# Editing a minibinder against tRNA uridine(34) hydroxylase

Target, possibly a single domain of the enzyme: MQIVNISAYKFVTLNDRETLRPALLAECQARDLKGTVLLAPEGINIFLAGSREAIDGIVGWLRADARFADLAPKESLSDHQPFRRLLVRLKKEIITMRYPLIRPEDGRAPSLPPATLKRWLDQGHDDDGREVVMLDTRNGFEVAVGTFRDAVEYGIRKFTEFPPAIAAHKDDFAGKTVVSFCTGGIRCEKAAIHMQEIGLQHVYQLEGGILKYFEEVGADHYDGDCFVFDHRTALNAELLPAGPKQCFACRAVVTPEEQQSADYIPGQRCPHCADHQARAAT

Starting binder, 90 residues: MEEIIKLLEKMIDLLEDKLDDEELMEFELMLDNIENSDNSDEIRSKVKAFLDRMSENISSSKDLITDEEYDKMVKKFVKLMEKILKIMNQ

Predicted structure:
């Protein structure tokens, strides 16, 4: 039986979360849906899986609310239900940055279509002749799986480390156009606004992130695969599972070659574990 | 097995407000992986890795909450951990 998986986010002011949470939970439970929905004052973040009928039903229920009428979930298929339980949670943010003045629900930074990005990278500059710098907003272990060729990244361990990292390097982008990106786009909604706030003049976010780029363009200008926070670990440019796995203990990416190492014991350690434990201790 | 999974779920729920969306999703994936393990040694090592990572997240949350909230959370975590270790030593 094929299971339909959706992911979606919408930044929109939600003042009724205490009422919305139990209603949404009940509708998901009635449809035997599993996954996680985050509700915050700034919006909704959705990861749900179930039958085609269940997914179409919950999307329809959400779209009946004017705030969510334009939801356009990304879909993929699995041969099993990937979620063991249903969680609908109230959070302070649907993507944690801890910068309260960064409010995508009040206005978005400019968004760049994948086809336009491909054209800019093909020609080596944007439409005004400025050099284009790709900026990966993801964690270092995600970047290790794959990223845009020559992309700047700061080896962060979680998204809350991005603001101080970019602030320390903002002058590196003078006179250049910065296109920030992540897996599905949600981190860039905040990152791009933050970059504008600290003074970067020509900032974009890649519409729909790496996964939309793969879907609409493919792998041009991209090296490797795309890390995803689900059982597949990584997707290739055909949006199919690639071979990397994540170490259960230390979060490091373990390549297929490393999975053959005597130092890889699933659930215990990988070749990278000693390095990460030593760094955490400092 | 069912008892261990329920206790690990309670640990995730204890930190619900302190886990970022990525961390929450990672812990749920770890739970699924543990539940689908066939080998008792594999289960033991995976549960240990889960507990170690959860302990790190508890320690890092100290600056996000009051000392009172932190102490209460730590007491609840230790109680859950003791129950899990008792089951694993059978």
């Amino acid at each position: 039986m094929q299971i339909v998986n959706i992911s979606a986010y919408k930044f929109v002011t939600l003042n009724d979360r205490e009422t919305l949470r139990p209603a949404l939970l009940a509708e998901c439970q009635a449809r035997d849906l599993k996954g996680t929905v985050l509700l915050a004052p700034e919006g909704i973040n959705i990861f749900l899986a179930g039958s085609r009928e269940a997914i179409d039903g919950i999307v329809g229920w959400l779209r009946a609310d004017a705030r969510f009428a334009d939801l356009a979930p990304k879909e993929s298929l699995s041969d099993h239900q990937p979620f063991r339980r249903l969680l609908v949670r109230l959070k302070k943010e649907i993507i944690t940055m801890r910068y309260p003045l960064i409010r995508p629900e009040d206005g978005r930074a400019p968004s760049l279509p994948p086809a336009t990005l491909k054209r800019w990278l093909d020609q080596g500059h944007d439409d005004d002749g400025r050099e284009v710098v790709m900026l990966d907003t993801r964690n270092g272990f995600e970047v290790a799986v794959g990223t845009f060729r020559d992309a700047v990244e700061y080896g962060i361990r979680k998204f809350t480390e991005f603001p101080p990292a970019i602030a320390a390097h903002k002058d590196d982008f003078a006179g250049k156009t910065v296109v920030s990106f992540c897996t599905g786009g949600i981190r860039c909604e905040k990152a791009a606004i933050h970059m504008q706030e600290i003074g970067l003049q020509h900032v974009y976010q890649l519409e729909g992130g790496i996964l939309k780029y793969f879907e609409e363009v493919g792998a041009d200008h991209y090296d490797g695969d795309c890390f995803v926070f689900d059982h597949r670990t990584a997707l290739n440019a055909e949006l199919l599972p690639a071979g990397p796995k994540q170490c259960f203990a230390c979060r490091a990416v373990v390549t297929p070659e490393e999975q053959q190492s005597a130092d890889y014991i699933p659930g215990q350690r990988c070749p990278h574990c000693a390095d990460h434990q030593a760094r955490a201790a400092t | 097995m069912e008892e261990i999974i329920k206790l690990l779920e309670k640990m995730i729920d204890l930190l619900e407000d302190k886990l970022d969306d990525e961390e929450l999703m990672e812990f749920e994936l770890m739970l699924d992986n543990i539940e689908n393990s066939d080998n008792s040694d594999e289960i033991r090592s995976k549960v240990k890795a889960f507990l170690d990572r959860m302990s790190e997240n508890i320690s890092s949350s100290k600056d996000l909450i009051t000392d009172e909230e932190y102490d209460k959370m730590v007491k609840k975590f230790v109680k859950l951990m003791e129950k899990i270790l008792k089951i694993m030593n059978q």

The target site includes a basic stretch (Arg84, Arg85, Arg89), a region around Phe47, Ile95 and Phe229, and a patch around Phe248 and Gly267. Binder helix 1 meets the basic stretch, helix 3 meets the Phe248 patch, and helix 2 runs across all three regions.

All structures and binding outcomes here are computed predictions, not assay measurements. Each mutant is made from, and compared with, the best design so far, called the parent.

## Contacts along helices 2 and 3

Binder Ser45, in helix 3, hydrogen-bonds to the backbone of target Gly267 and rests against Gln268. Is S45G positive, negative or null for affinity?

Result: Null, by prediction, so the parent stays. Glycine only grazes both target residues, suggesting that the hydrogen bond adds little.

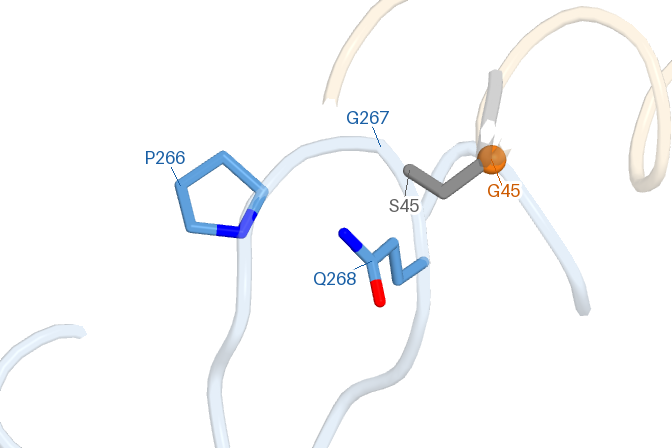
S45G beside target Gly267 and Gln268, with the old side chain in gray, the new in orange and target residues in blue. These views use one predicted model apiece and draw its polar contacts as dashes; the text follows the consensus of the predictions, so the two can differ.

In helix 2, binder Glu28 forms a salt bridge with target Arg85 and touches Leu87, while binder Glu35 pairs with target Arg84. Might the mutant carrying E28Y and E35N bind more poorly?

Result: Yes, poorer binding is expected, and both edits are dropped. Tyr28 hydrogen-bonds to target Arg85 and Arg89, while Asn35 hardly reaches Arg84. Losing both charges beside arginines may be the cost, but neither edit is tested alone.

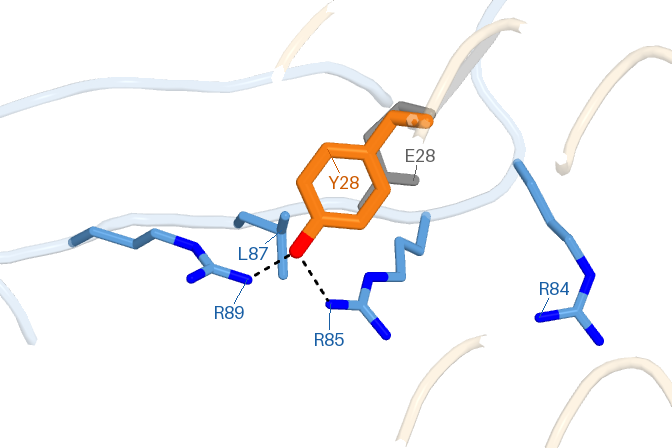
E28Y among target Arg84, Arg85, Leu87 and Arg89.

Binder Asp21, early in helix 2, lightly brushes target Leu38, Asn45, Ile94 and Ile95. Is the D21S mutant a stronger binder?

Result: No, it is predicted to bind about as well, and is not kept. Serine also makes only faint contacts, so this polar swap probably changes little.

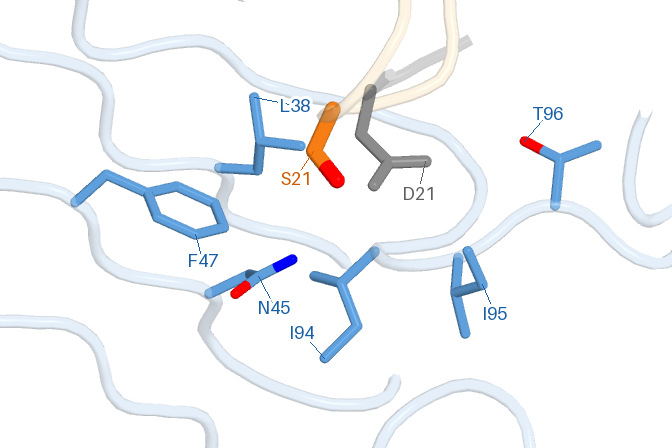
D21S near target Leu38, Asn45, Phe47 and Ile94.

The binder thus retains Asp21 by that largely nonpolar patch, and Glu35 paired with target Arg84. How would D21A with E35S change the interaction?

Result: It is predicted to strengthen, and this mutant becomes the parent. Ala21 settles against target Phe47 and Ser35 against Arg84. Binder Ile5 and Asp32 gain contacts with target Arg84 and Pro82, respectively. A methyl group may suit the patch better than a carboxylate, though the credit belongs to the pair of edits.

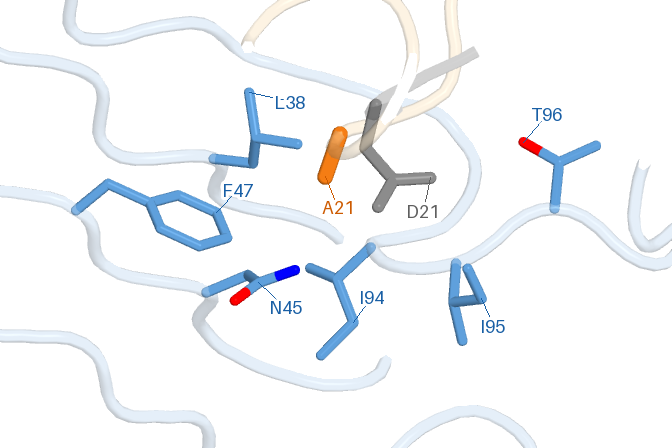
D21A near target Leu38, Phe47, Ile94 and Ile95.

Next along helix 2, binder Glu22 forms a salt bridge with target Arg187 and lies against Phe229. Does the E22Y mutant outperform the parent?

Result: Yes, it outperforms in predicted binding and becomes the parent. Tyr22 gives up the salt bridge and contacts target Ile95, Arg187 and Phe229. An uncharged side chain may be easier to accommodate in these partly hydrophobic surroundings.

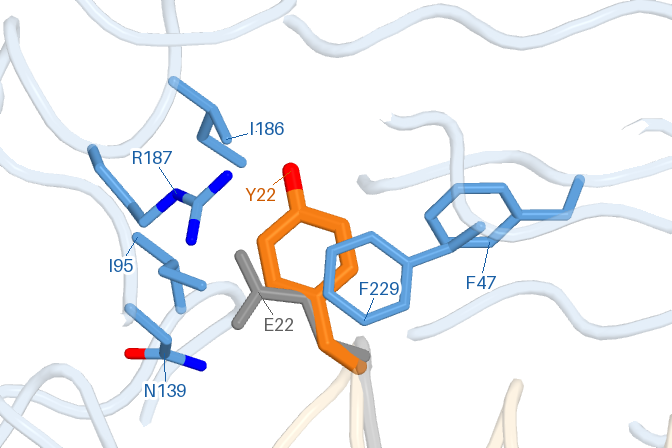
E22Y among target Ile95, Arg187 and Phe229.

Binder Met25, in helix 2, touches target Phe47 and Phe83, while binder Ala49, in helix 3, touches target Phe248 and Ala249. Is binding worse after M25L and A49V?

Result: No, modelled binding is about the same, and the parent stays. Both replacements keep those contacts, and Leu25 also reaches target Phe229. These nonpolar surfaces seem to tolerate modest changes of shape.

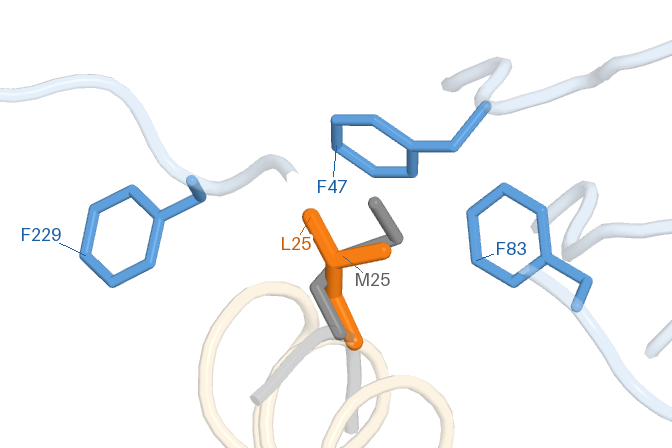
M25L beside target Phe47, Phe83 and Phe229.

In this parent, binder Ala21 only skims target Leu38, Asn45, Ile94 and Ile95. Is A21Q positive, negative or null for affinity?

Result: Negative, by prediction, so alanine stays. Glutamine makes closer contact with target Ile95, but its longer, polar side chain probably suits the patch poorly.

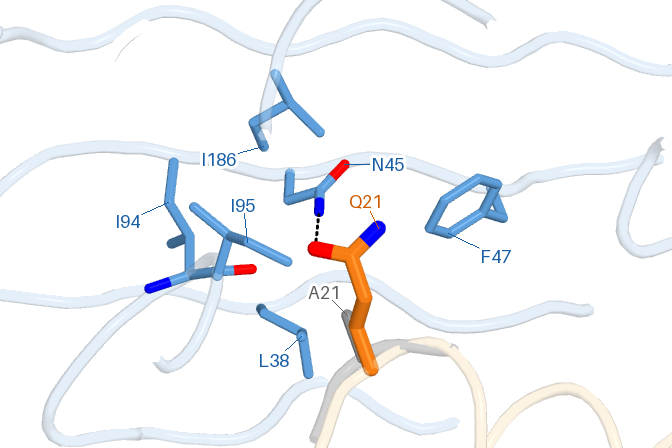
A21Q near target Leu38, Asn45, Ile94 and Ile95.

## The basic stretch and outlying contacts

Binder Glu9, in helix 1, lies against target Arg85. Might the E9R mutant be expected to bind more poorly?

Result: Yes, far poorer binding is expected, and the edit is dropped. Arg9 still touches target Arg85 but brings positive charge close to both it and Arg84. Binder Glu2 and Ile5 also lose their contacts with target Arg84. Charge repulsion is the likely cause.

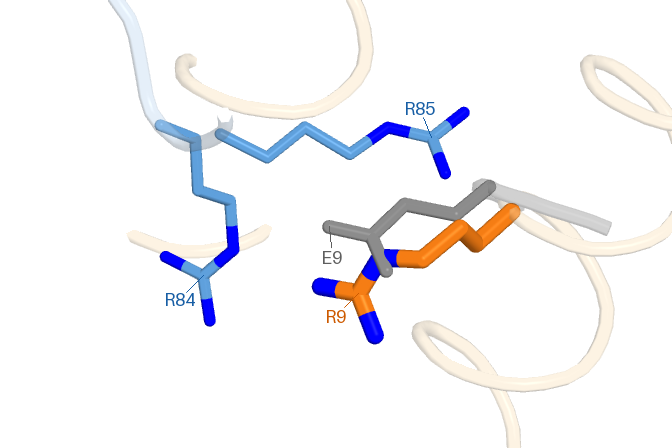
E9R beside target Arg84 and Arg85.

Binder Leu64, in helix 3, rests on target Arg98. Is the L64I mutant a stronger binder?

Result: No, computed binding is similar, and leucine stays. Isoleucine keeps the contact, so where the side chain branches seems unimportant.

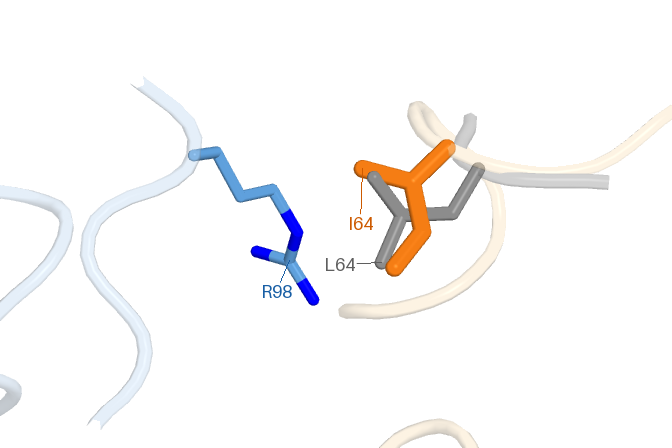
L64I beside target Arg98.

Binder Glu16, in helix 1, forms a salt bridge with target Arg89 and a backbone hydrogen bond to Lys91. How would E16N change the interaction?

Result: Little change is predicted, and glutamate stays. Asn16 hydrogen-bonds to target Arg89 and keeps the backbone bond, which may make up for the missing charge.

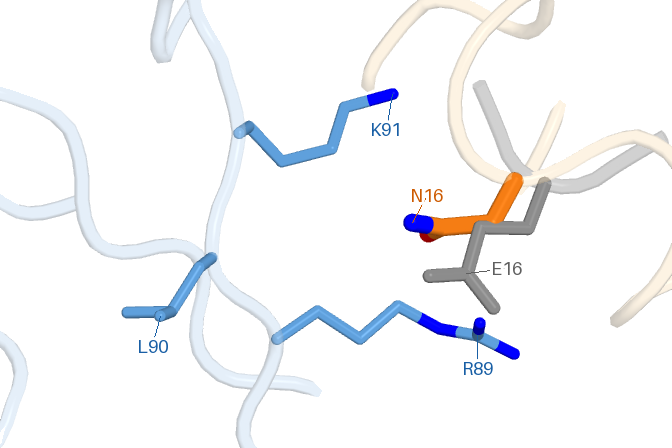
E16N beside target Arg89, Leu90 and Lys91.

Binder Leu29, in helix 2, sits against target Asp230. Does the L29M mutant outperform the parent?

Result: No, they are predicted to perform alike, and leucine stays. The flexible methionine also reaches target His231, apparently to little benefit.

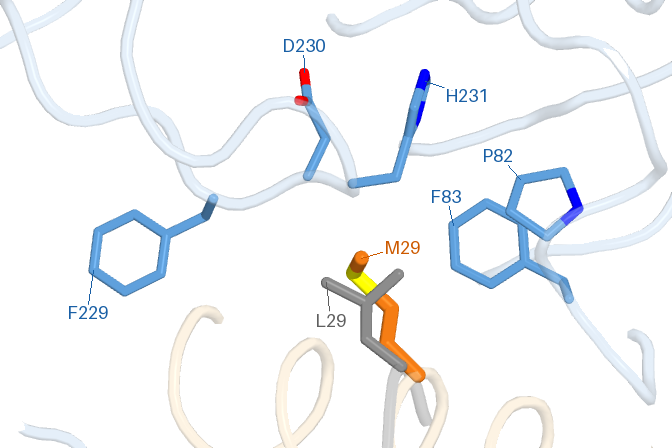
L29M near target Phe229, Asp230 and His231.

Binder Leu31, in helix 2, grazes target Arg84, while binder Lys46, in helix 3, lies along target Phe248 and Gly267. Is binding worse after L31Q and K46E?

Result: Yes, modelled binding is worse, and both edits are dropped. Gln31 contacts target Arg84 more closely and Glu46 forms a backbone hydrogen bond with target Gly267, but binder positions 34 and 46 both lose their packing against target Phe248. That loss may explain the decline, though neither edit can be singled out.

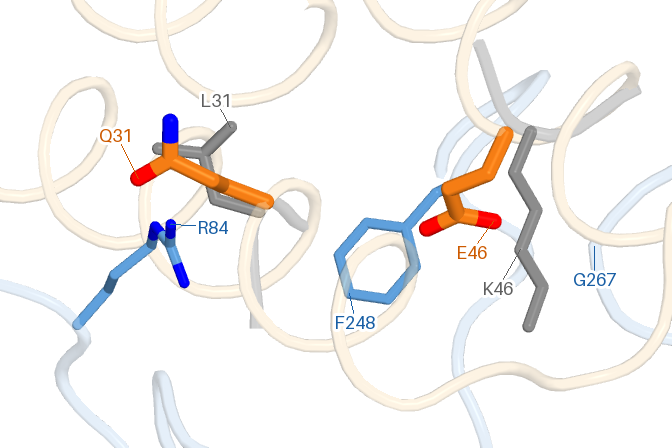
K46E and L31Q with target Arg84, Phe248 and Gly267.

Binder Leu64 still leans on target Arg98. Is L64V positive, negative or null for affinity?

Result: The prediction is null, and the parent stays. Valine keeps the contact, as isoleucine does, suggesting that several aliphatic side chains serve here.

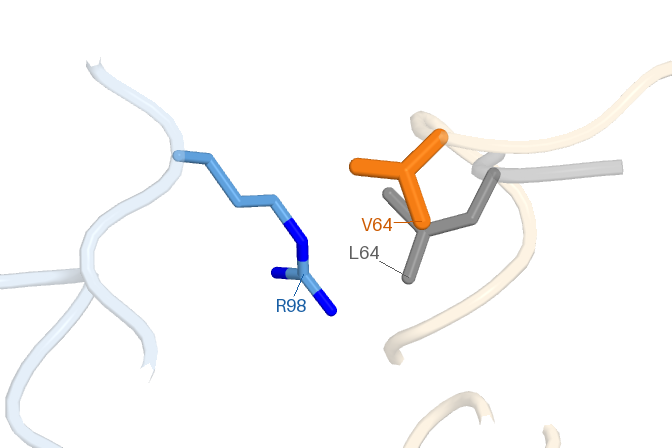
L64V beside target Arg98.

Binder Asp13, in helix 1, forms salt bridges with target Arg85 and Arg89. Might the D13I mutant bind more poorly?

Result: Yes, poorer binding is expected, so aspartate stays. Isoleucine finds no lasting contact with the target, and the lost charge pairing is the likely reason.

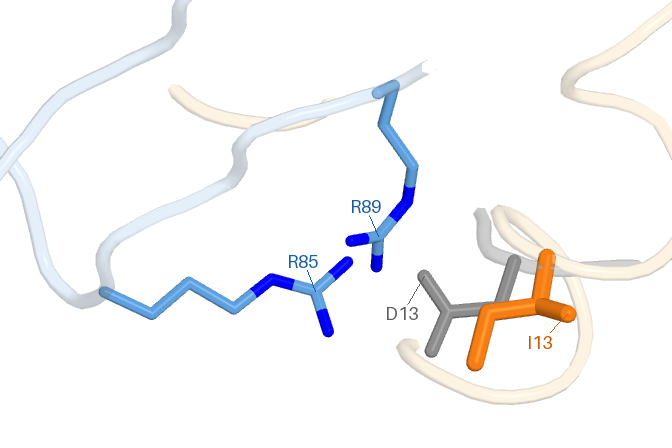
D13I beside target Arg85 and Arg89.

## The two ends of helix 2

Binder Tyr22 contacts target Ile95, Arg187 and Phe229. Is the Y22N mutant a stronger binder?

Result: No, it is predicted to bind about as well, and tyrosine stays. Of those target residues, Asn22 keeps only Phe229. The earlier gain from E22Y may therefore owe more to removing glutamate than to adding a ring.

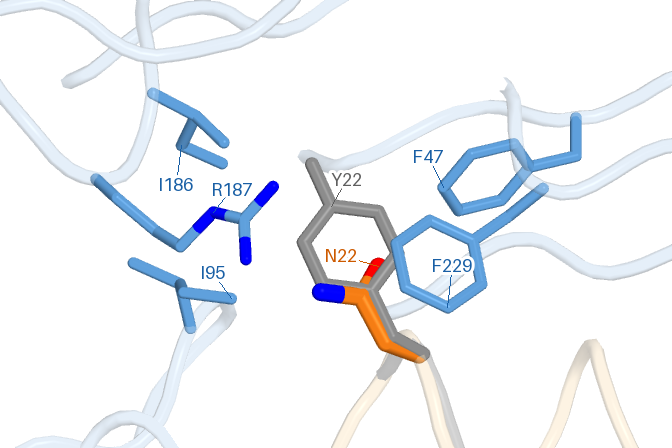
Y22N among target Ile95, Arg187 and Phe229.

Binder Ser35 rests against target Arg84. How would S35G change the interaction?

Result: No real change is expected, and serine stays. Glycine scarcely reaches the arginine, so the serine contact seems dispensable.

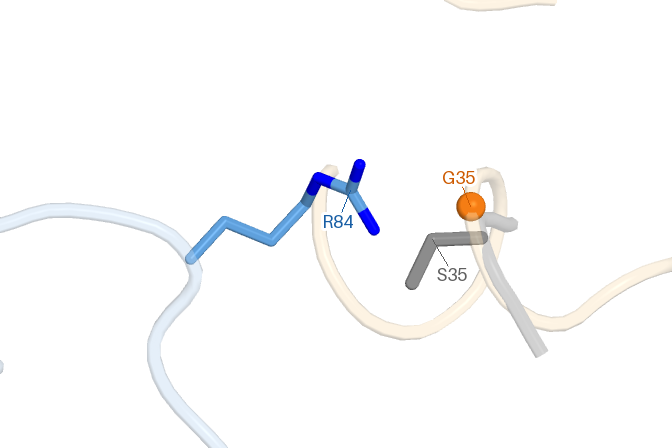
S35G beside target Arg84.

Binder Ala21 sits loosely by target Leu38, Asn45, Ile94 and Ile95. Does the A21G mutant outperform the parent?

Result: No, it underperforms in predicted binding and is dropped. Glycine retains only a faint contact with target Leu38. Removing the methyl group may leave a gap or loosen the helix.

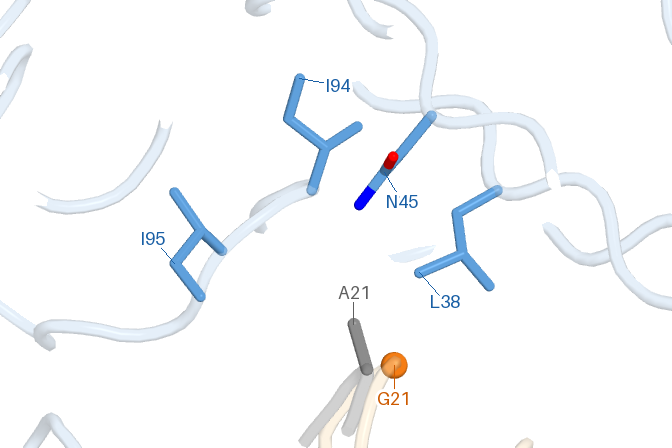
A21G near target Leu38, Asn45, Ile94 and Ile95.

## The whole interface

The best design carries D21A, E22Y and E35S. It is predicted to bind better than the starting binder, and its interface is modelled with confidence.

Final binder: MEEIIKLLEKMIDLLEDKLDAYELMEFELMLDNISNSDNSDEIRSKVKAFLDRMSENISSSKDLITDEEYDKMVKKFVKLMEKILKIMNQ

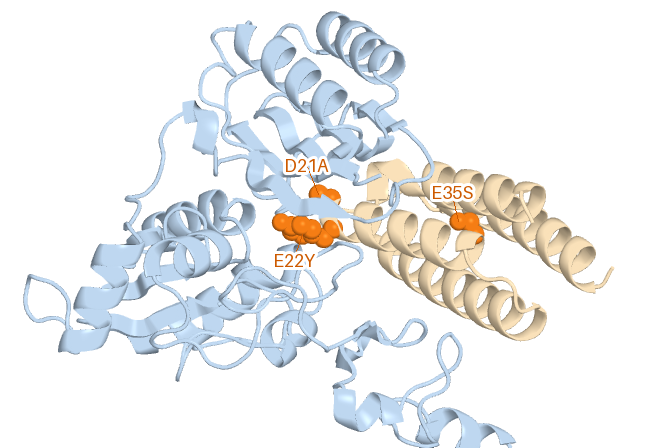
The final complex, with the target in pale blue, the binder in pale orange and side chains that differ from the start as orange spheres.

The predictions favor an acidic binder face opposite target Arg84, Arg85 and Arg89. Keep binder Glu9 and Asp13 and, less certainly, Glu28. Above all, avoid arginine at position 9.

Early in binder helix 2, they favor a small nonpolar residue at 21, where alanine beats both glutamine and glycine, and an uncharged one at 22, where tyrosine and asparagine both serve. Packing around target Phe248, including that of binder Ile34 and Lys46, appears worth preserving, although the evidence comes from a double mutant.

Binder positions 25, 29, 49 and 64 accept the hydrophobic swaps tried, while 16 tolerates asparagine and 35 and 45 tolerate glycine. Added contacts alone do not ensure better predicted binding; matching charge and size to each patch seems to matter more.